Student: The target is an HPt domain-containing protein from Micrococcaceae.

Target sequence: MVNATAPLVCIETLLELEESLGGERHLTRSFVSQYIEMWPQRFDRIYTAIVSGNNADALDSALSLRSSALMVGAAQLGELTNDLIQLLDCRSHPEATRKMASLLSCGNQTVGHLRTLCLCLDKP

Starting binder: MRRDRRARAFIDIISMYLDALRRGGSADEDVVDSIIDRLDKFFDKLGLDDLREAFAYYARRFSDLRDRYGGSPLLDRIIAFLRRRARR

A model of the two together, with the target as the first chain:
Amino acid sequence: MVNATAPLVCIETLLELEESLGGERHLTRSFVSQYIEMWPQRFDRIYTAIVSGNNADALDSALSLRSSALMVGAAQLGELTNDLIQLLDCRSHPEATRKMASLLSCGNQTVGHLRTLCLCLDKP
Amino acid sequence: MRRDRRARAFIDIISMYLDALRRGGSADEDVVDSIIDRLDKFFDKLGLDDLREAFAYYARRFSDLRDRYGGSPLLDRIIAFLRRRARR
């Protein structure tokens, strides 16, 4: 298990997202706000799938979370989600369940950080 | 119809771009080009070429949505992108 410390939000990745959106801050804010809005439901879906033993839905939900995390630069969340995916691939559900508290904490901090960065993007 | 989890995860990224442009009001051709370029690089980085059938399915799904609810420049380019990736 890799224990490297990634930043909560990788600014370079967020700048790459902004560049792909033509440098348009309002489009970047729209993308990031969507991510922020979706986080609680994405977490709840993963958690519910794991505790109900629905491995296929848990994998679907975790892969979706990892993809969106990679796009907004949520590097720590992406790493934790990748660890979770590996556990789900091995059907190690007790270990996957134990990861959920860390995932929730990391996701909540990520969303808080992104929300602060979005306020900075309001500047013309 | 068989759907690969990795393909669905990539489609979620596409949907986020579509929603971002819808909410933001508009995007010119240069922005659409930039989005497609990033999706193309990300597709290659993730090694998704073995998922041709899944992306053919999603190209049809997006085309159906365009026919029902209207299109956009990005949506047209997404459909073309998925069809290109689904071929051989």
């Amino acid at each position: 298990m890799v224990n490297a410390t990634a930043p909560l939000v990788c600014i370079e990745t967020l700048l790459e997202l902004e560049e792909s959106l033509g440098g348009e801050r309002h489009l970047t804010r729209s993308f990031v706000s969507q991510y922020i809005e979706m986080w609680p439901q994405r977490f709840d879906r993963i958690y519910t799938a794991i505790v109900s033993g629905n491995n296929a839905d848990a994998l679907d939900s975790a892969l979706s979370l990892r993809s969106s995390a990679l796009m907004v630069g949520a590097a720590q969340l992406g790493e934790l989600t990748n660890d979770l995916i590996q556990l789900l691939d091995c059907r190690s559900h007790p270990e996957a369940t134990r990861k959920m508290a860390s995932l929730l904490s990391c996701g909540n901090q990520t969303v808080g950080h992104l929300r602060t960065l979005c306020l900075c993007l309001d500047k013309p | 119809m068989r759907r690969d989890r990795r393909a669905r995860a990539f489609i979620d990224i596409i949907s986020m771009y579509l929603d971002a442009l819808r909410r933001g009001g508009s995007a010119d051709e240069d922005v659409v080009d930039s989005i497609i370029d990033r999706l193309d690089k990300f597709f290659d980085k993730l090694g998704l070429d073995d998922l041709r059938e899944a992306f053919a399915y999603y190209a049809r799904r997006f085309s159906d949505l365009r026919d029902r609810y209207g299109g956009s420049p990005l949506l047209d380019r997404i459909i073309a992108f998925l069809r290109r990736r689904a071929r051989r």

Tutor: All structures and binding outcomes here are predictions, with no measurements behind them.

Student: The first design is I13R/A20V/I35V. In the binder's first helix, I13 touches target S67 and M71, and A20 touches target S30 and F31. In the second, I35 meets target L21.

Tutor: It scores far below the start, with no reliable binding pose. Burying arginine's charge beside target M71 may be costly, but no substitution is tested alone.

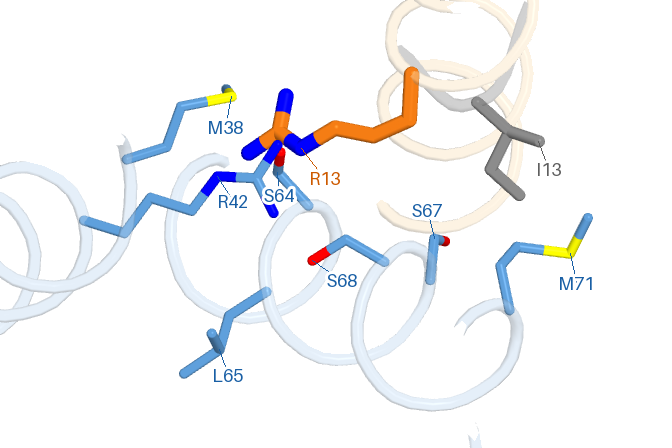
I13R overlaid on the earlier pose near target S67 and M71, with the old side chain gray, the new orange and target residues blue. Each close-up shows one of several predicted models, with close polar atoms joined by dashes; only those that persist from model to model count as bonds in the text.

Student: What about V31N alone? Binder V31, in the second helix, rests against target L21.

Tutor: That is predicted to be very harmful, leaving the binder's placement uncertain. A polar amide probably makes a poor partner for leucine.

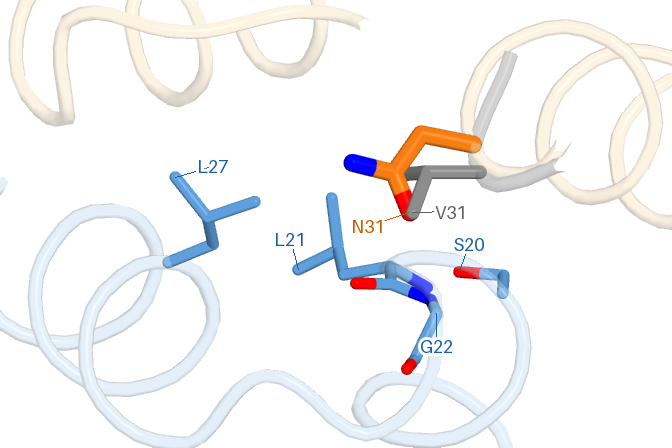
V31N beside target S20, L21 and G22.

Student: And V31F/S34R/I35L? Binder V31 and I35 share target L21, while S34 touches target S20.

Tutor: It falls far below the start, without a dependable pose. Two side chains grow considerably, so crowding is plausible.

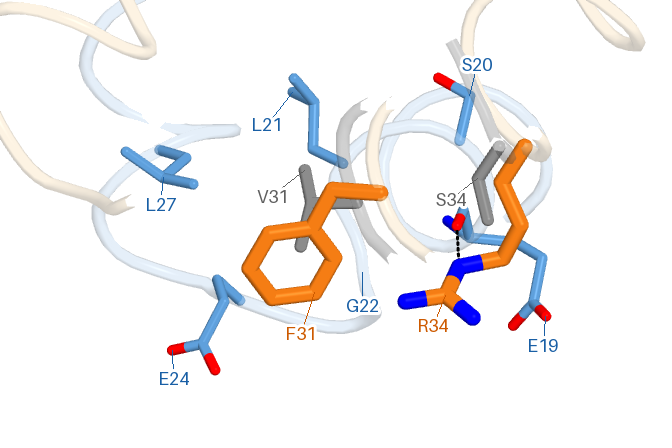
V31F/S34R near target E19, S20 and L21.

Student: A9N/I35R changes binder residues lying against target L63 and L21, respectively.

Tutor: The pair is predicted to be very harmful, and no convincing complex forms. Both put polar groups against leucines, so either could be responsible.

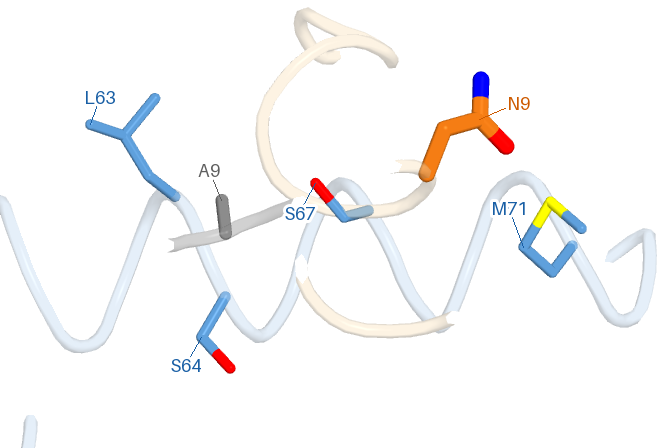
A9N overlaid on the earlier pose near target L63 and S64.

Student: Next is A20V/S63E. Binder A20 touches target F31 and S30, hydrogen-bonding to S30 through its backbone. Binder S63, in the third helix, has no lasting contact.

Tutor: This scores above the start and becomes the running best. Binder V20 reaches target L27 as well as S30 and F31, while E63 stays off the interface. Binder R2 gains a salt bridge to target D89, though binder R23 loses one to target E37. Valine probably fills the hydrophobic patch better, but its effect isn't isolated.

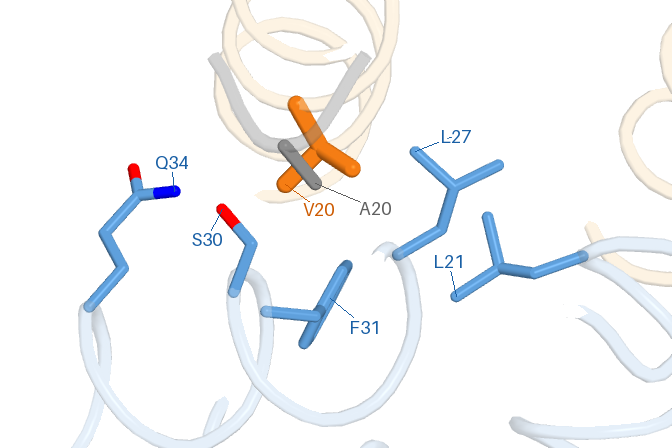
A20V against target L27, S30 and F31.

Student: On that background, R2V/R38Y/F42Y? Binder R2, in a loop, has that bridge. In the second helix, R38 lies along target E16, L17, S20 and M71, and F42 covers target L70 and M71.

Tutor: It scores far below the running best and has no trustworthy pose. Losing two arginines and adding a hydroxyl beside nonpolar residues could each contribute.

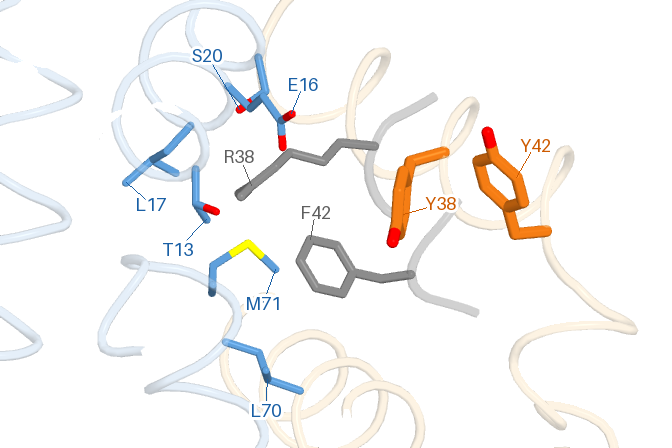
R38Y/F42Y overlaid on the earlier pose near target E16, L70 and M71.

Student: How does L46K fare? Binder L46, in the second helix, only grazes target L70.

Tutor: It is predicted to be harmful. The lysine sits near target R66, suggesting repulsion between positive charges, and binder R2 loses its bridge.

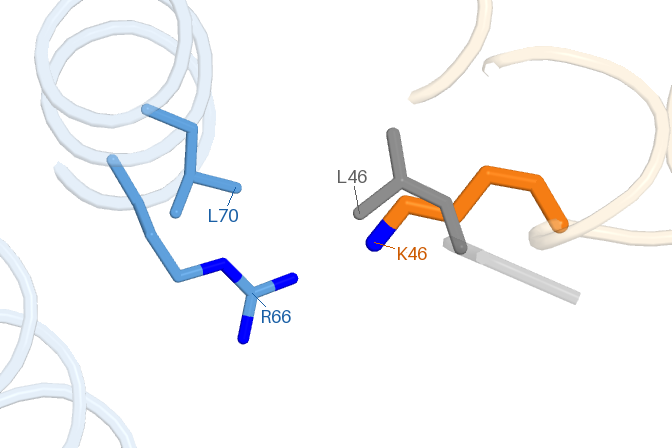
L46K near target R66 and L70.

Student: Now M16I/V20K. Binder M16, in the first helix, lies against target F31, Q34 and Y35, and V20 against target L27, S30 and F31.

Tutor: This lands far below the running best, with no settled pose. Lysine probably suits the hydrophobic patch poorly, and branched isoleucine may not match methionine's reach.

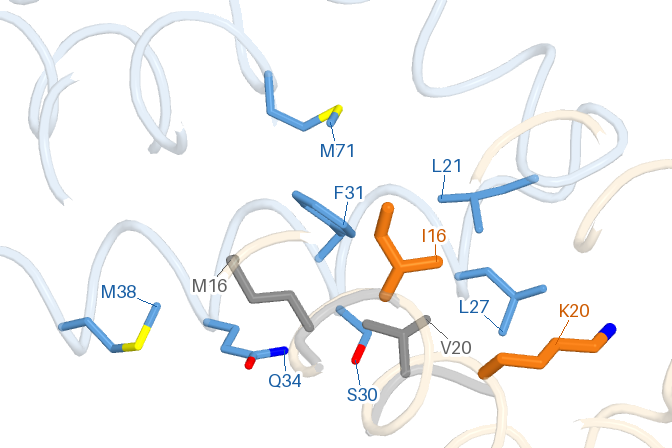
M16I/V20K overlaid on the earlier pose near target L27, F31 and Q34.

Student: What of V31T/R38V? Binder V31 touches target L21, and R38 spans target E16 to M71, hydrogen-bonding to the latter's backbone.

Tutor: Together they are predicted to be very harmful. Binder T31 still touches target L21 and adds G22, but V38 reaches only target S20, and binder I35 loses target L21. Valine seems too short at 38, though threonine's polarity may also cost something.

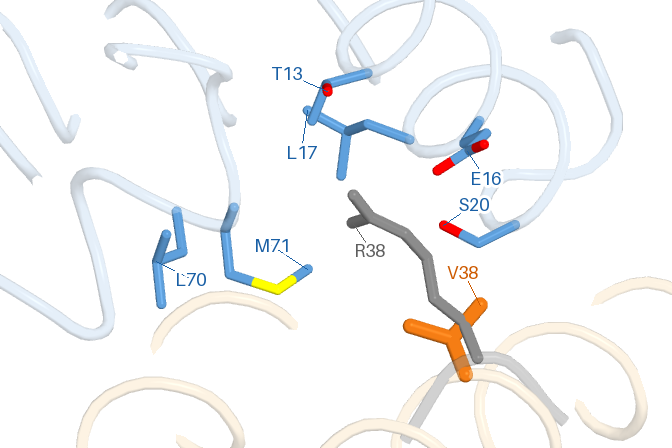
R38V near target E16, S20 and M71.

Student: Consider R5A/R8V/L21T, all in the first helix. Both arginines form salt bridges with target D60, R5 also touches target A56 and L63, and binder L21 meets target L27.

Tutor: It scores below the running best. Binder A5 still touches target D60, but both bridges go, and V8 and T21 have no steady partner. Lost charge pairing and packing probably both matter.

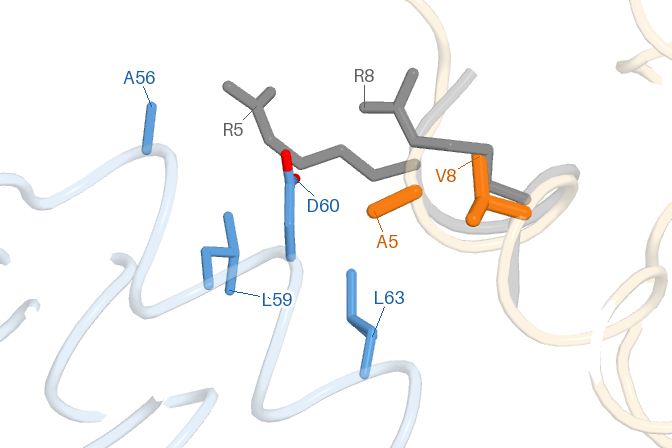
R5A/R8V near target A56, D60 and L63.

Student: And R2E/M16L? Binder R2 pairs with target D89, and M16 touches target F31, Q34 and Y35.

Tutor: The prediction is that it is harmful. Binder E2 loses the bridge, while L16 keeps target F31 and Q34 but trades Y35 for M38. Either the charge reversal or the altered packing could explain it.

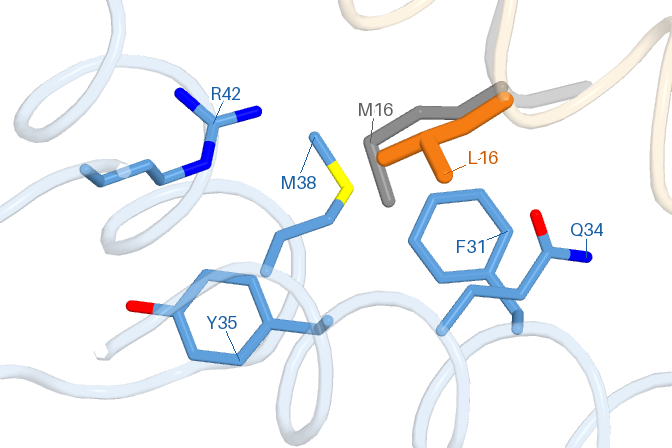
M16L among target F31, Q34, Y35 and M38.

Student: R8M/L21S/R38M replaces the binder residues at target D60, at target L27, and along target E16 to M71.

Tutor: It scores far below the running best, and the pose becomes uncertain. Methionine is long but uncharged, and serine offers little packing, so several contacts probably weaken together.

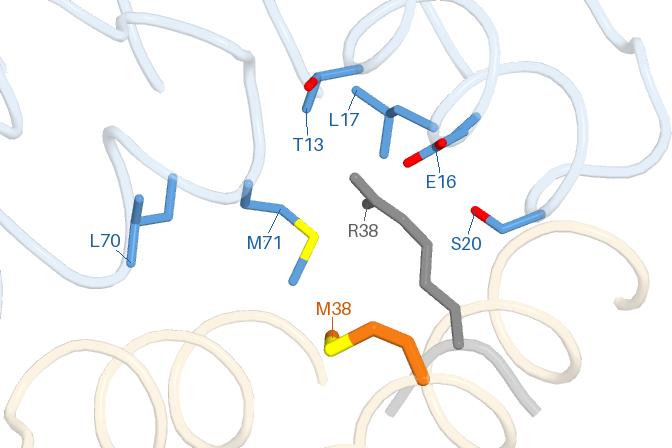
R38M overlaid on the earlier pose near target E16, S20 and M71.

Student: What about Y17F? Binder Y17, in the first helix, sits among target L17, L21, F31 and M71 and hydrogen-bonds to target S20.

Tutor: It is predicted to be helpful and becomes the running best. Phenylalanine keeps all four hydrophobic contacts without the hydrogen bond. Binder R38 gains a salt bridge to target E16, while losing target L17 and its bond to M71's backbone. The hydroxyl probably costs more to bury than its bond repays.

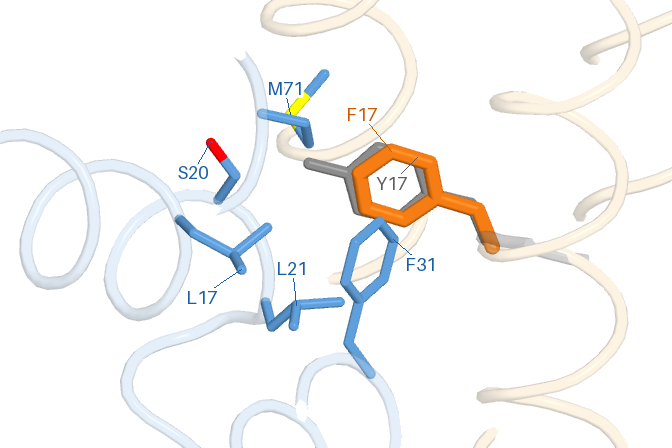
Y17F among target L17, S20, L21, F31 and M71.

Student: Building on that, D44R/Y58E/I78V changes the binder's second, third and fourth helices, at positions with no steady target contact.

Tutor: It scores above the running best and takes its place. The new residues also stay off the target, and binder R5 loses a hydrogen bond to target A56's backbone. The contacts don't explain the gain.

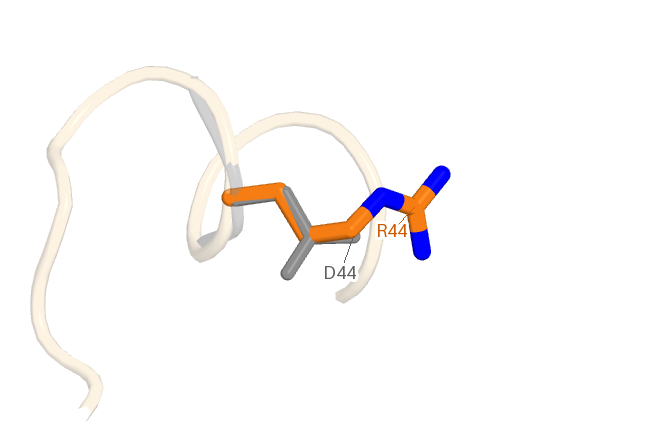
D44R, with no target residue close enough to draw.

Student: Then D30R/S34A, in the second helix? Binder D30 has no regular partner, and S34 touches target S20.

Tutor: This is predicted to be harmful. Binder A34 still touches target S20 and R30 gains no partner, so the contacts leave the cause unclear.

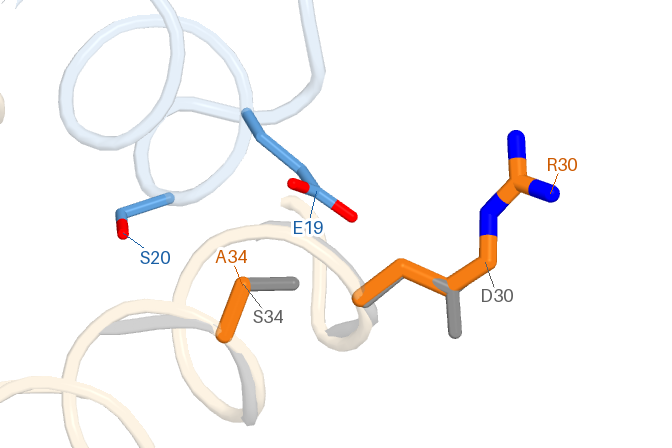
D30R/S34A near target E19 and S20.

Student: And D28S/F55Y? Binder D28 is in a loop and F55 in the third helix, neither in steady contact with the target.

Tutor: It scores far below the running best. Neither new residue engages the target, but binder L21 loses target L27 and binder R6 picks up target L63. A disturbance of the binder's own fold is possible, though the contacts hardly explain so large a drop.

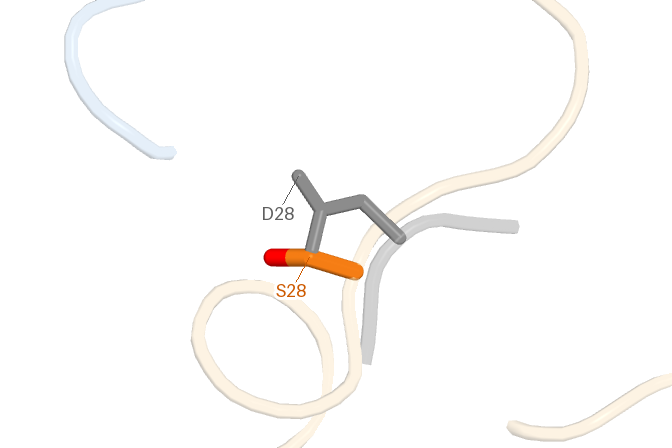
D28S, with no target residue near enough to show.

Student: How about R6A/D12H/M16F, in the first helix? Binder R6 has no steady partner, D12 hydrogen-bonds to target S64, and M16 touches target F31, Q34 and Y35.

Tutor: It is predicted to be very harmful, with no credible pose. A rigid ring may not fit where methionine bends, and histidine may disrupt the hydrogen bond.

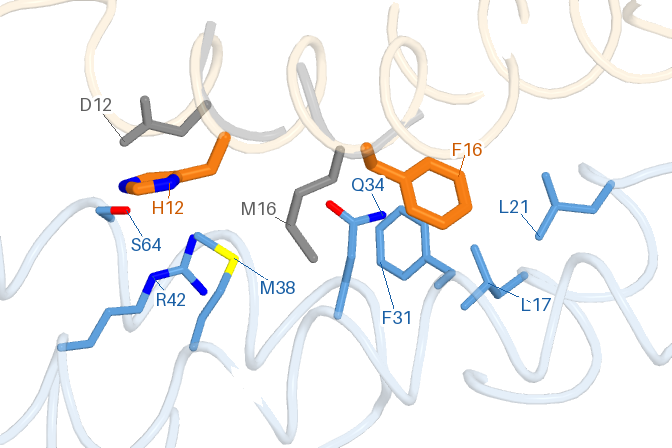
D12H/M16F overlaid on the earlier pose near target F31, Q34 and S64.

Student: Which design is best overall?

Tutor: The one carrying Y17F/A20V/D44R/Y58E/S63E/I78V. It scores far above the start, and its interface is predicted with confidence.

Final binder: MRRDRRARAFIDIISMFLDVLRRGGSADEDVVDSIIDRLDKFFRKLGLDDLREAFAYEARRFEDLRDRYGGSPLLDRVIAFLRRRARR

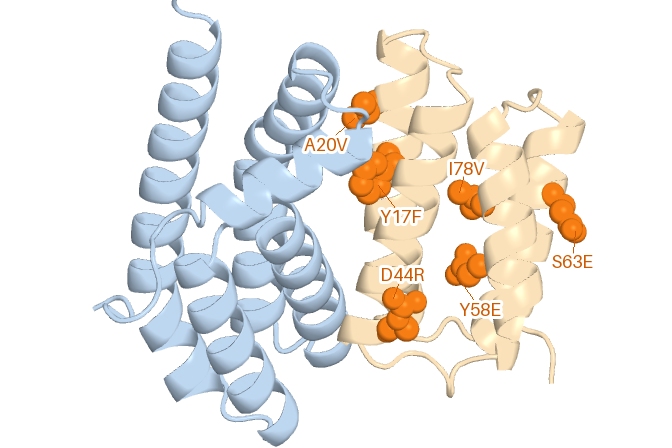
The final complex, with the target pale blue, the binder pale orange and side chains differing from the start as orange spheres.

Student: So what does this target want from a binder?

Tutor: The predictions favor a hydrophobic center supplied by the binder's first two helices. Binder 17 does better as phenylalanine than tyrosine against target L17, L21, F31 and M71. Around it, the best design has isoleucine at 13, flexible methionine at 16, and valine at 20 and leucine at 21 reaching target L27. Binder V31 and I35 cover target L21, A9 meets target L63, and F42 covers target L70 and M71.

At the edges, they favor binder R5 and R8 pairing with target D60, D12 bonding to target S64, and a long, positive R38 reaching target E16. Most of these preferences come from combined substitutions, so they are tentative. The clearest things to avoid are asparagine at binder 31 and lysine at binder 46, near target R66. Charges in the hydrophobic center also look unfavorable, and positions away from the target can shift the prediction either way.